Researcher: A lone phenylalanine is the only aromatic residue in this site on a DUF1659 domain-containing protein from Bacillota. The binder is an antibody Fv.

Target sequence: MAVIATPVEATLQIVVQTGTGDNGRPITRTRSFRNLKTSAPDADVMEVAKALAGLQNYPVDSFRKVVEIELTEQ

Starting design: VH: QVQLVQSGAEVKKPGASVKVSCKGSGYIINLKLMHWVRQAPGQRLEWIGEILALLGMIKYNQKFKGRVTLTVDISASTAYMELSSLRSEDTAVYYCARGLDFIALDIWGQGTLVTVSS VL: DVVMTQSPLSLPVTPGEPASISCRSSQSLLLPGGLNLMNWYLQKPGQSPQLLIYGASTRFSGVPDRFSGSGSGTDFTLKISRVEAEDVGVYYCMQTFALPHTFGQGTKVEIK

Backbone model:
């Protein structure tokens, strides 16, 4: 009996710094792209993410990939 | 090296559908926007829509909402535009064009003439 | 929809002379970061359009330096410093700021 982990959704997040808070910590905003192909190589995802980030002037805090995994038993 | 090669000319009757293919070579098709643009005889260029297969992003010109479908077959490196419920005013040359960093259209296919005649 | 208005619509030229084409948009095409989402294309007779200038002022790779773009916001200009016979065709401005993306009417440049 094997458990299969299947990626079913992926989201690209581009986190940008829009300011600095009262305590000196960054204030961020996240742009999300929820229909990322689950099979896409991370280098390809990063290339597209950088192009999207180039359309705005805020410094990028981070690029994130969030993957939803479905577990099934067979 | 980067090329977009489109399917051949089509003659259709009103009410039919047409599916135009656009095969990309020399780059990874799902990493760039693919735009579709048409030009009726003697008329300006008209944007139909765009698709970014990597992100599942599709945008349509509202003028064509409900009649146009954009898809990409990544394994075949081919984009498709399907336009349904054809009318005589849909007679035009249809172009695919690759996006340049979400700013412009840098590489264009050779165009596909679609003629809709009664 | 953003309306793109070109002037003139017809431009007969003598080779070696300068040419200038205007494009005006019905709304600003300027992003907060200073990038104008406005581009220039040339469609030579019997050919597909080709990109000349993007971001209002940046020449696309391989485009001769006799082509230059200027302007910001709503008013844009394409200049050809010395027109050559191969420059004939229809020039289009295009905005990619808003959906749907829209083109100008075109400016037909021809040798007189």
């Amino acid at each position: 009996m094997a458990v299969i982990a299947t990626p079913v959704e992926a989201t690209l997040q581009i986190v940008v710094q829009t300011g600095t808070g009262d305590n000196g910590r960054p204030i961020t905003r996240t742009r999300s792209f929820r229909n990322l192909k689950t099979s896409a190589p991370d280098a390809d995802v990063m290339e597209v993410a950088k192009a999207l980030a180039g359309l705005q002037n805020y410094p990028v805090d981070s690029f994130r990939k969030v993957v939803e995994i479905e577990l099934t038993e067979q | 090296q980067v090329q977009l090669v489109q399917s051949g000319a089509e003659v259709k009757k009103p009410g039919a559908s047409v599916k135009v293919s656009c095969k990309g070579s020399g780059y990874i098709i799902n990493l760039k926007l693919m735009h579709w643009v048409r030009q009726a005889p003697g008329q300006r260029l008209e944007w139909i829509g765009e698709i970014l297969a990597l992100l599942g992003m599709i945008k349509y010109n509202q003028k064509f909402k409900g009649r146009v479908t954009l898809t990409v077959d990544i394994s075949a490196s081919t984009a498709y535009m399907e336009l349904s419920s054809l009318r005589s005013e849909d007679t035009a040359v249809y172009y695919c064009a690759r996006g340049l960093d979400f700013i412009a259209l840098d590489i264009w296919g050779q165009g596909t003439l679609v003629t809709v005649s009664s | 929809d953003v309306v793109m208005t070109q002037s003139p619509l017809s431009l007969p030229v003598t080779p070696g002379e300068p040419a200038s084409i205007s494009c005006r948009s019905s709304q600003s095409l300027l992003l907060p970061g200073g990038l104008n989402l406005m581009n220039w294309y040339l469609q030579k007779p019997g050919q597909s359009p080709q990109l000349l200038i993007y971001g209002a002022s940046t020449r696309f790779s391989g485009v001769p330096d006799r082509f230059s773009g200027s302007g910001s916001g709503t008013d844009f200009t394409l200049k050809i410093s010395r027109v050559e016979a191969e420059d004939v065709g229809v020039y289009y401005c295009m905005q990619t700021f808003a959906l749907p993306h829209t083109f100008g009417q075109g400016t037909k440049v021809e040798i007189k």

Modeller: All structures and binding outcomes here come from computation, not measurement. Binder residues are marked VH or VL and numbered sequentially along each chain, not by an antibody scheme; unmarked residues are the target's. The parent is the best design so far.

Researcher: VH Phe102, in CDR-H3, rests against the helical residues Ala51, Leu52 and Leu55. Is binding enhanced by VH F102V?

Modeller: No, predicted binding is diminished, and the variant has no reliable pose. Valine probably covers too little of this hydrophobic patch.

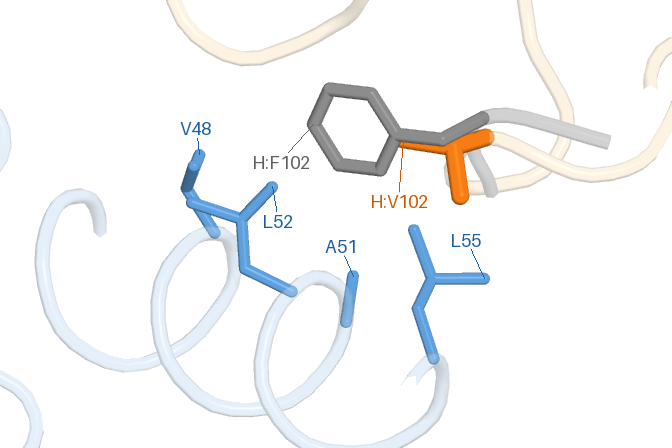
VH F102V beside Val48, Ala51, Leu52 and Leu55, with the old side chain gray, the new one orange and target residues blue. In every panel, a dashed line is a polar contact in that particular model; some don't hold up in repeat predictions, and the text doesn't count them.

Researcher: VH G56S comes with VH F102T. VH Gly56 makes a backbone hydrogen bond with Asn35, and VH Phe102 covers that patch. Would dropping this variant mean missing a better binder?

Modeller: No, predicted binding declines. No dependable pose emerges. Losing the ring may hurt, but the two edits' effects cannot be separated.

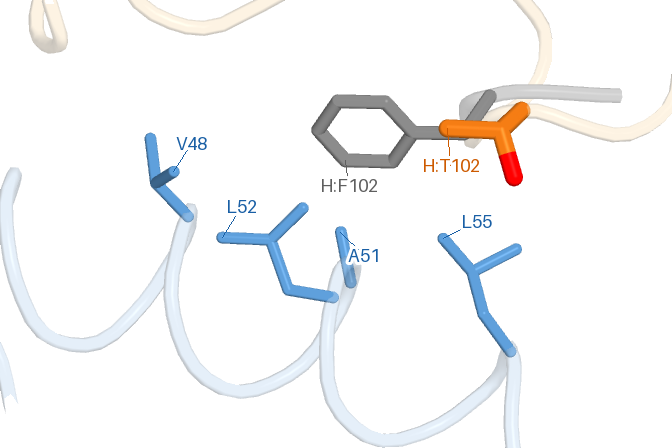
VH F102T beside Val48, Ala51, Leu52 and Leu55.

Researcher: VH G56D replaces the same CDR-H2 glycine, while VL G33N replaces a CDR-L1 glycine that grazes Asn57. Does this variant hold on as well as before?

Modeller: Yes, and even better in the prediction, so both edits carry forward. VH Asp56 lies against Asn35, while VL Asn33 contacts Asn57 and hydrogen-bonds to the Gly54 backbone. Elsewhere, VH Lys32 gains a salt bridge with Glu47, and VH Leu55 loses Val48. The added polar contacts may help, but neither edit earns the credit alone.

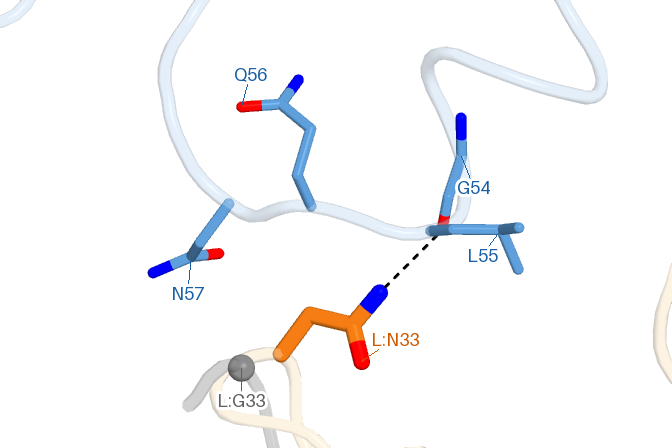
VL G33N beside Gly54, Leu55, Gln56 and Asn57.

Researcher: In CDR-H2, VH Leu54 touches Leu36 and Val48 and bonds backbone to backbone with Lys37. VH Leu55 touches Phe33 and Leu36. Does VH L54E with VH L55F show enhanced affinity over the parent?

Modeller: No, predicted affinity is greatly diminished, with no trustworthy pose. A charge among hydrophobic side chains, crowding by the larger ring, or both could be responsible.

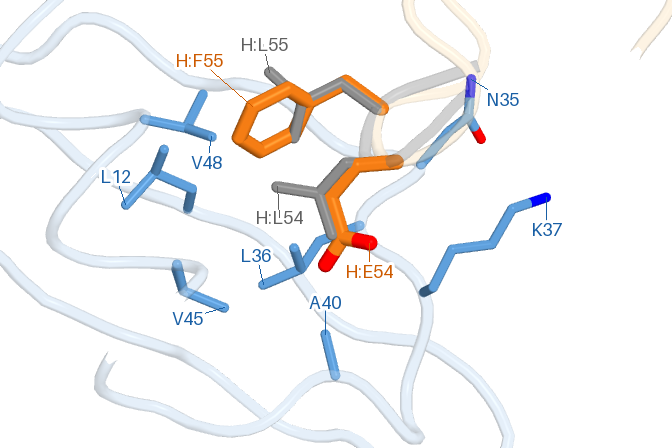
VH L54E and VH L55F laid onto the parent's pose, near Leu12, Leu36, Lys37 and Val48.

Researcher: In this parent, VH Phe102 still meets Ala51, Leu52 and Leu55. Would VH F102V be a step backward here?

Modeller: Yes, computed binding worsens sharply, and the pose is again uncertain. The inherited edits apparently cannot compensate for the missing ring.

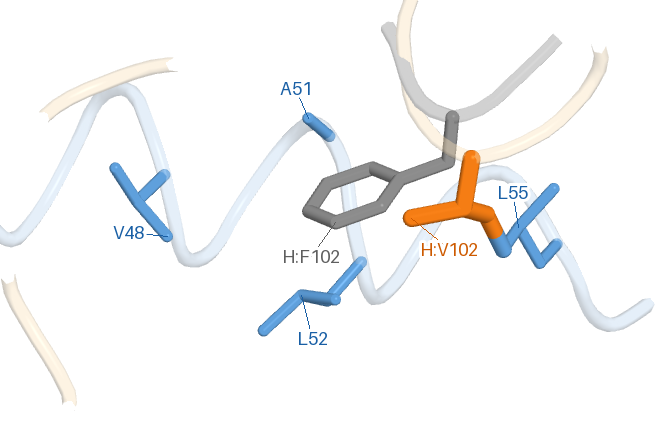
VH F102V with Val48, Ala51, Leu52 and Leu55.

Researcher: VH Lys32, in CDR-H1, has that salt bridge to Glu47. Could VH K32R give a tighter hold?

Modeller: No, the modelled hold stays similar, and lysine remains. Arginine keeps the charge but makes no lasting target contact, which suggests this bridge contributes little.

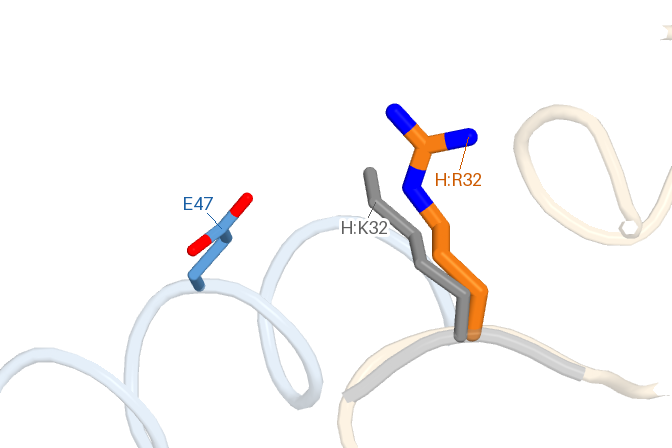
VH K32R with Glu47.

Researcher: Is binding enhanced by VH F102H, which changes the ring lying on Ala51, Leu52 and Leu55?

Modeller: No, it is predicted to weaken. Histidine reaches both leucines but loses Ala51. Its smaller, more polar ring probably suits this nonpolar surface less well.

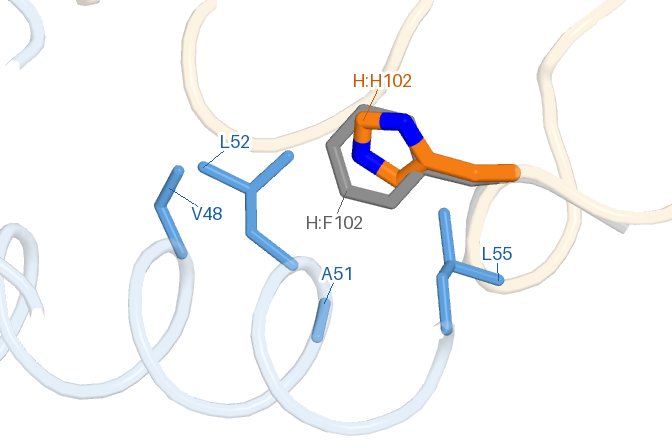
VH F102H beside Val48, Ala51, Leu52 and Leu55.

Researcher: VH Leu31, in CDR-H1, leans on Asp44 and Val48. Would dropping VH L31V from the panel mean missing a better binder?

Modeller: Yes, keep it; it is predicted to bind better and becomes the parent. Valine retains both contacts and adds Glu47. VH Ile28 now reaches Asp44 and VH Leu55 regains Val48, though VH Asp56 leaves Asn35. The shorter side chain may let the loop settle closer to the helix.

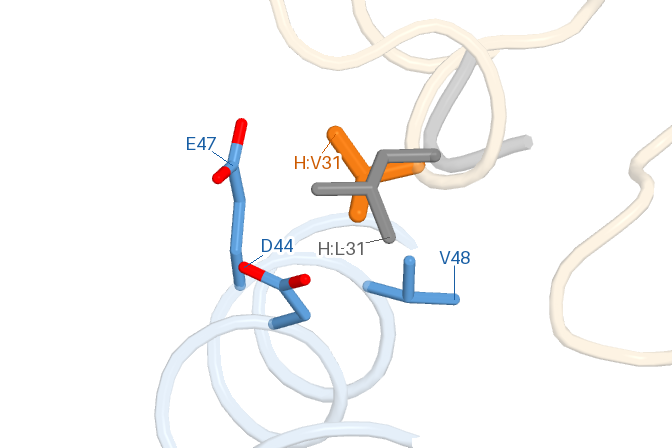
VH L31V beside Asp44, Glu47 and Val48.

Researcher: VL Leu31, in CDR-L1, touches the target's Leu55. Does VL L31I hold on as well as before?

Modeller: Yes, about as well by prediction, so the parent stands. Isoleucine touches the same residue, and either hydrophobic shape seems adequate.

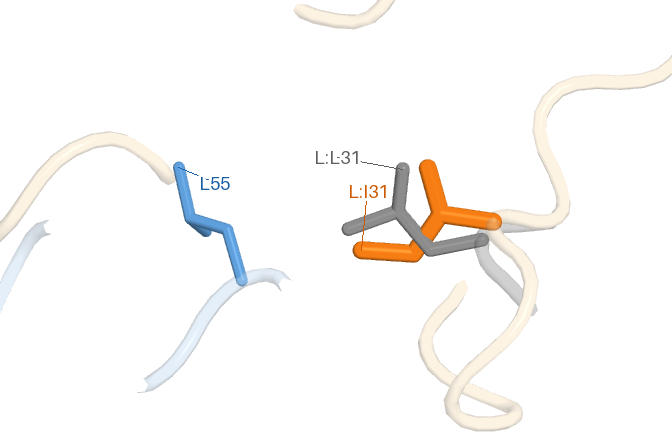
VL L31I beside the target's Leu55.

Researcher: VH Leu55 now sits among Leu12, Phe33, Leu36 and Val48. Does VH L55N show enhanced affinity over the parent?

Modeller: No, expected affinity falls steeply, and the variant cannot be placed reliably. Asparagine is close to leucine in size, but its amide would probably give up water without finding hydrogen-bond partners among those side chains.

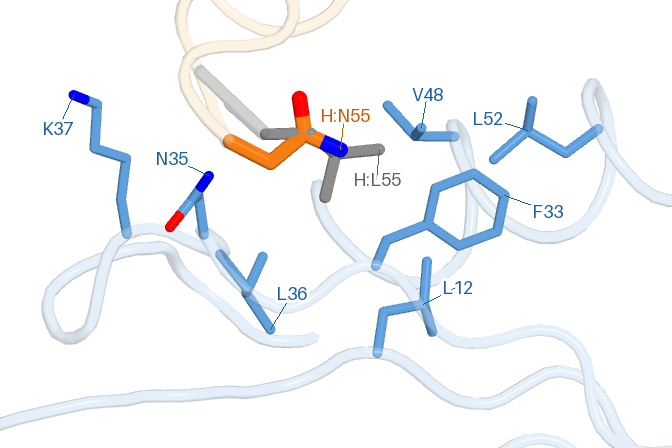
VH L55N laid onto the parent's pose, near Leu12, Phe33, Leu36 and Val48.

Researcher: VH Ile28, in CDR-H1, rests on Asp44. Would VH I28R be a step backward?

Modeller: No, it is a predicted step forward and the new parent. Arginine keeps that contact and forms salt bridges with Asp44 and Glu47. Asp44 also gains a hydrogen bond from VH Asn30 and a contact with VH Leu54. A long, positive side chain likely complements this acidic stretch of helix.

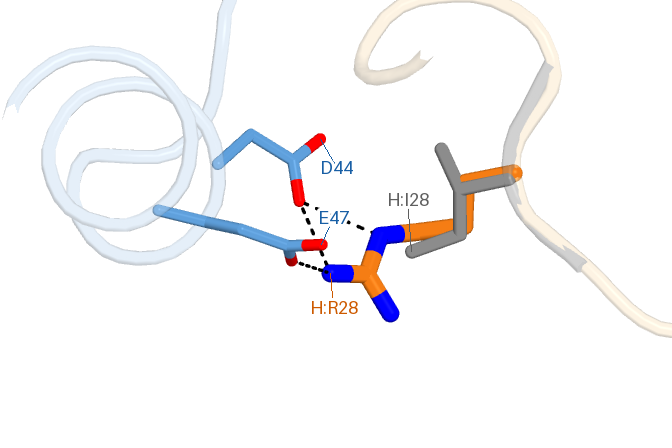
VH I28R beside Asp44 and Glu47.

Researcher: Could VH F102I, replacing the ring on Ala51, Leu52 and Leu55, give a tighter hold?

Modeller: No, the computed hold is looser. Isoleucine touches the same residues, so the contacts alone don't explain it. A broad, flat ring may fit better than a branched chain.

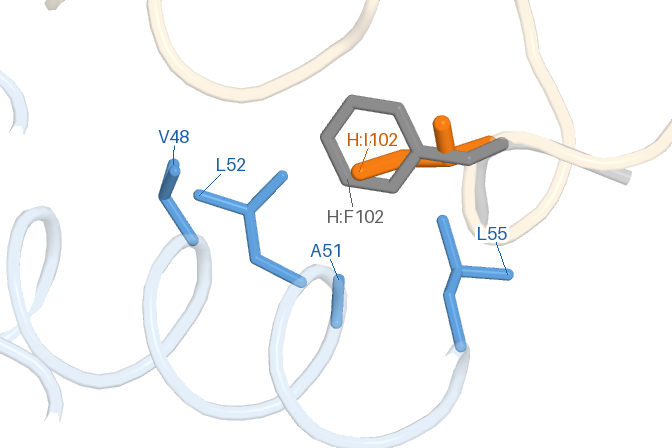
VH F102I beside Val48, Ala51, Leu52 and Leu55.

Researcher: VH Val31 contacts Asp44, Glu47 and Val48. Is binding enhanced by VH V31M?

Modeller: No, modelled binding is diminished. Methionine keeps those contacts, but VH Arg28 loses its packing against Asp44 and its bridge to Glu47, and VH Asn30 loses its hydrogen bond. The longer chain may push the loop outward.

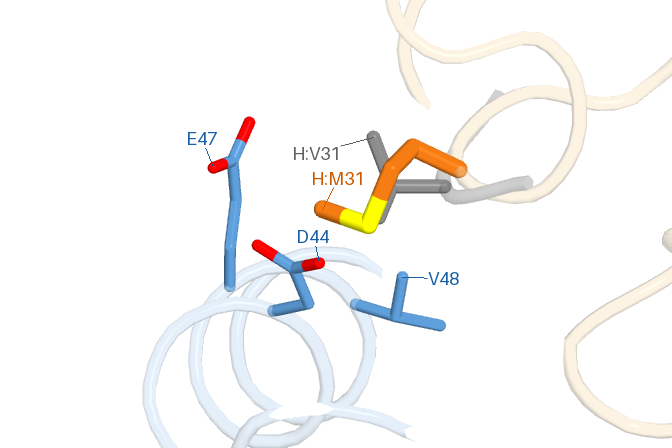
VH V31M beside Asp44, Glu47 and Val48.

Researcher: VH N30L replaces the CDR-H1 asparagine that hydrogen-bonds to Asp44. Would leaving it out mean missing a better binder?

Modeller: Yes, predicted binding improves, and the edit carries forward. Leucine only brushes Lys37, Ala40 and Asp44. Meanwhile VH Arg28 loses its Glu47 bridge, VH Leu54 loses Asp44, and VH Leu55 loses Val48. These contacts don't explain the gain.

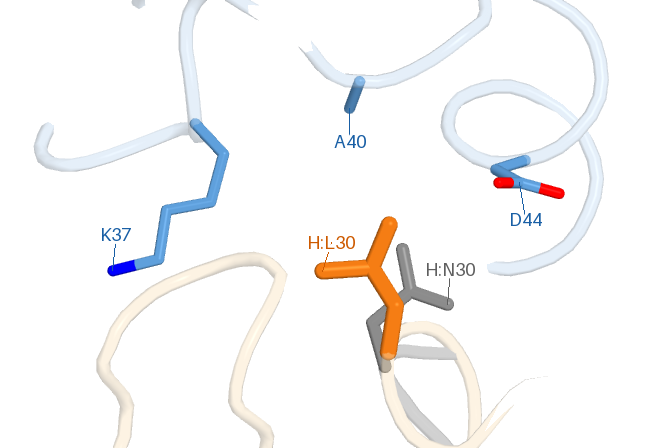
VH N30L beside Lys37, Ala40 and Asp44.

Researcher: VL Asn33 bonds to the Gly54 backbone and touches Asn57. Does VL N33P hold on as well as before?

Modeller: Yes, the predicted hold is comparable, and the parent stays. Proline lies against Leu55 and Gln56 instead, perhaps offsetting the lost hydrogen bond.

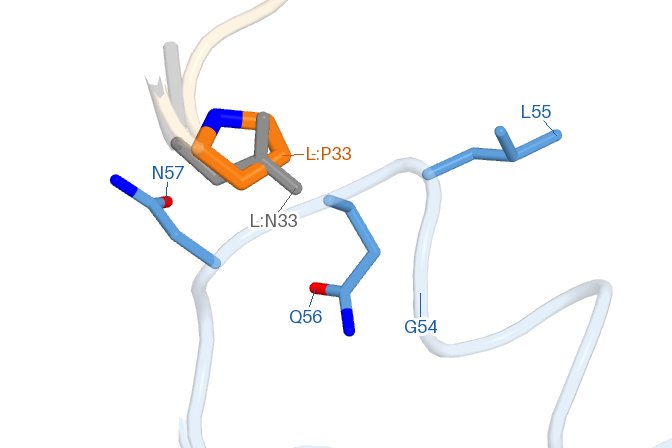
VL N33P beside Gly54, Leu55, Gln56 and Asn57.

Researcher: Which design ranks highest overall?

Modeller: The one carrying VH I28R, VH N30L, VH L31V, VH G56D and VL G33N. It is predicted to bind far better than the start, with a confidently modelled interface.

Its sequence: VH: QVQLVQSGAEVKKPGASVKVSCKGSGYRILVKLMHWVRQAPGQRLEWIGEILALLDMIKYNQKFKGRVTLTVDISASTAYMELSSLRSEDTAVYYCARGLDFIALDIWGQGTLVTVSS VL: DVVMTQSPLSLPVTPGEPASISCRSSQSLLLPNGLNLMNWYLQKPGQSPQLLIYGASTRFSGVPDRFSGSGSGTDFTLKISRVEAEDVGVYYCMQTFALPHTFGQGTKVEIK

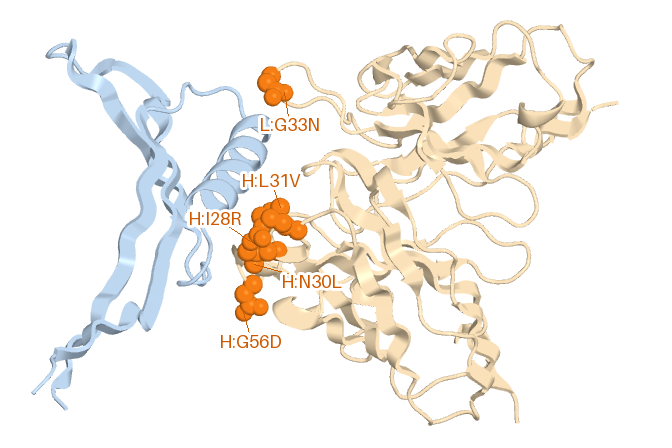
The whole final complex, with the target pale blue, the binder pale orange and side chains that differ from the start as orange spheres.

Researcher: What does this target want from a binder?

Modeller: The predictions favor a hydrophobic core: VH Phe102 on Ala51, Leu52 and Leu55, and VH Leu55 among Leu12, Phe33 and Leu36. Alongside, VH Leu54 covers Leu36, Val45 and Val48 and bonds to the Lys37 backbone. Near the acidic Asp44 and Glu47, they favor positive VH Arg28, compact VH Val31 and, for unclear reasons, VH Leu30.

They tolerate lysine or arginine at VH 32, leucine or isoleucine at VL 31, and asparagine or proline at VL 33. They disfavor smaller or more polar replacements for VH Phe102, asparagine at VH 55, longer chains at VH 31, and VH L54E combined with VH L55F.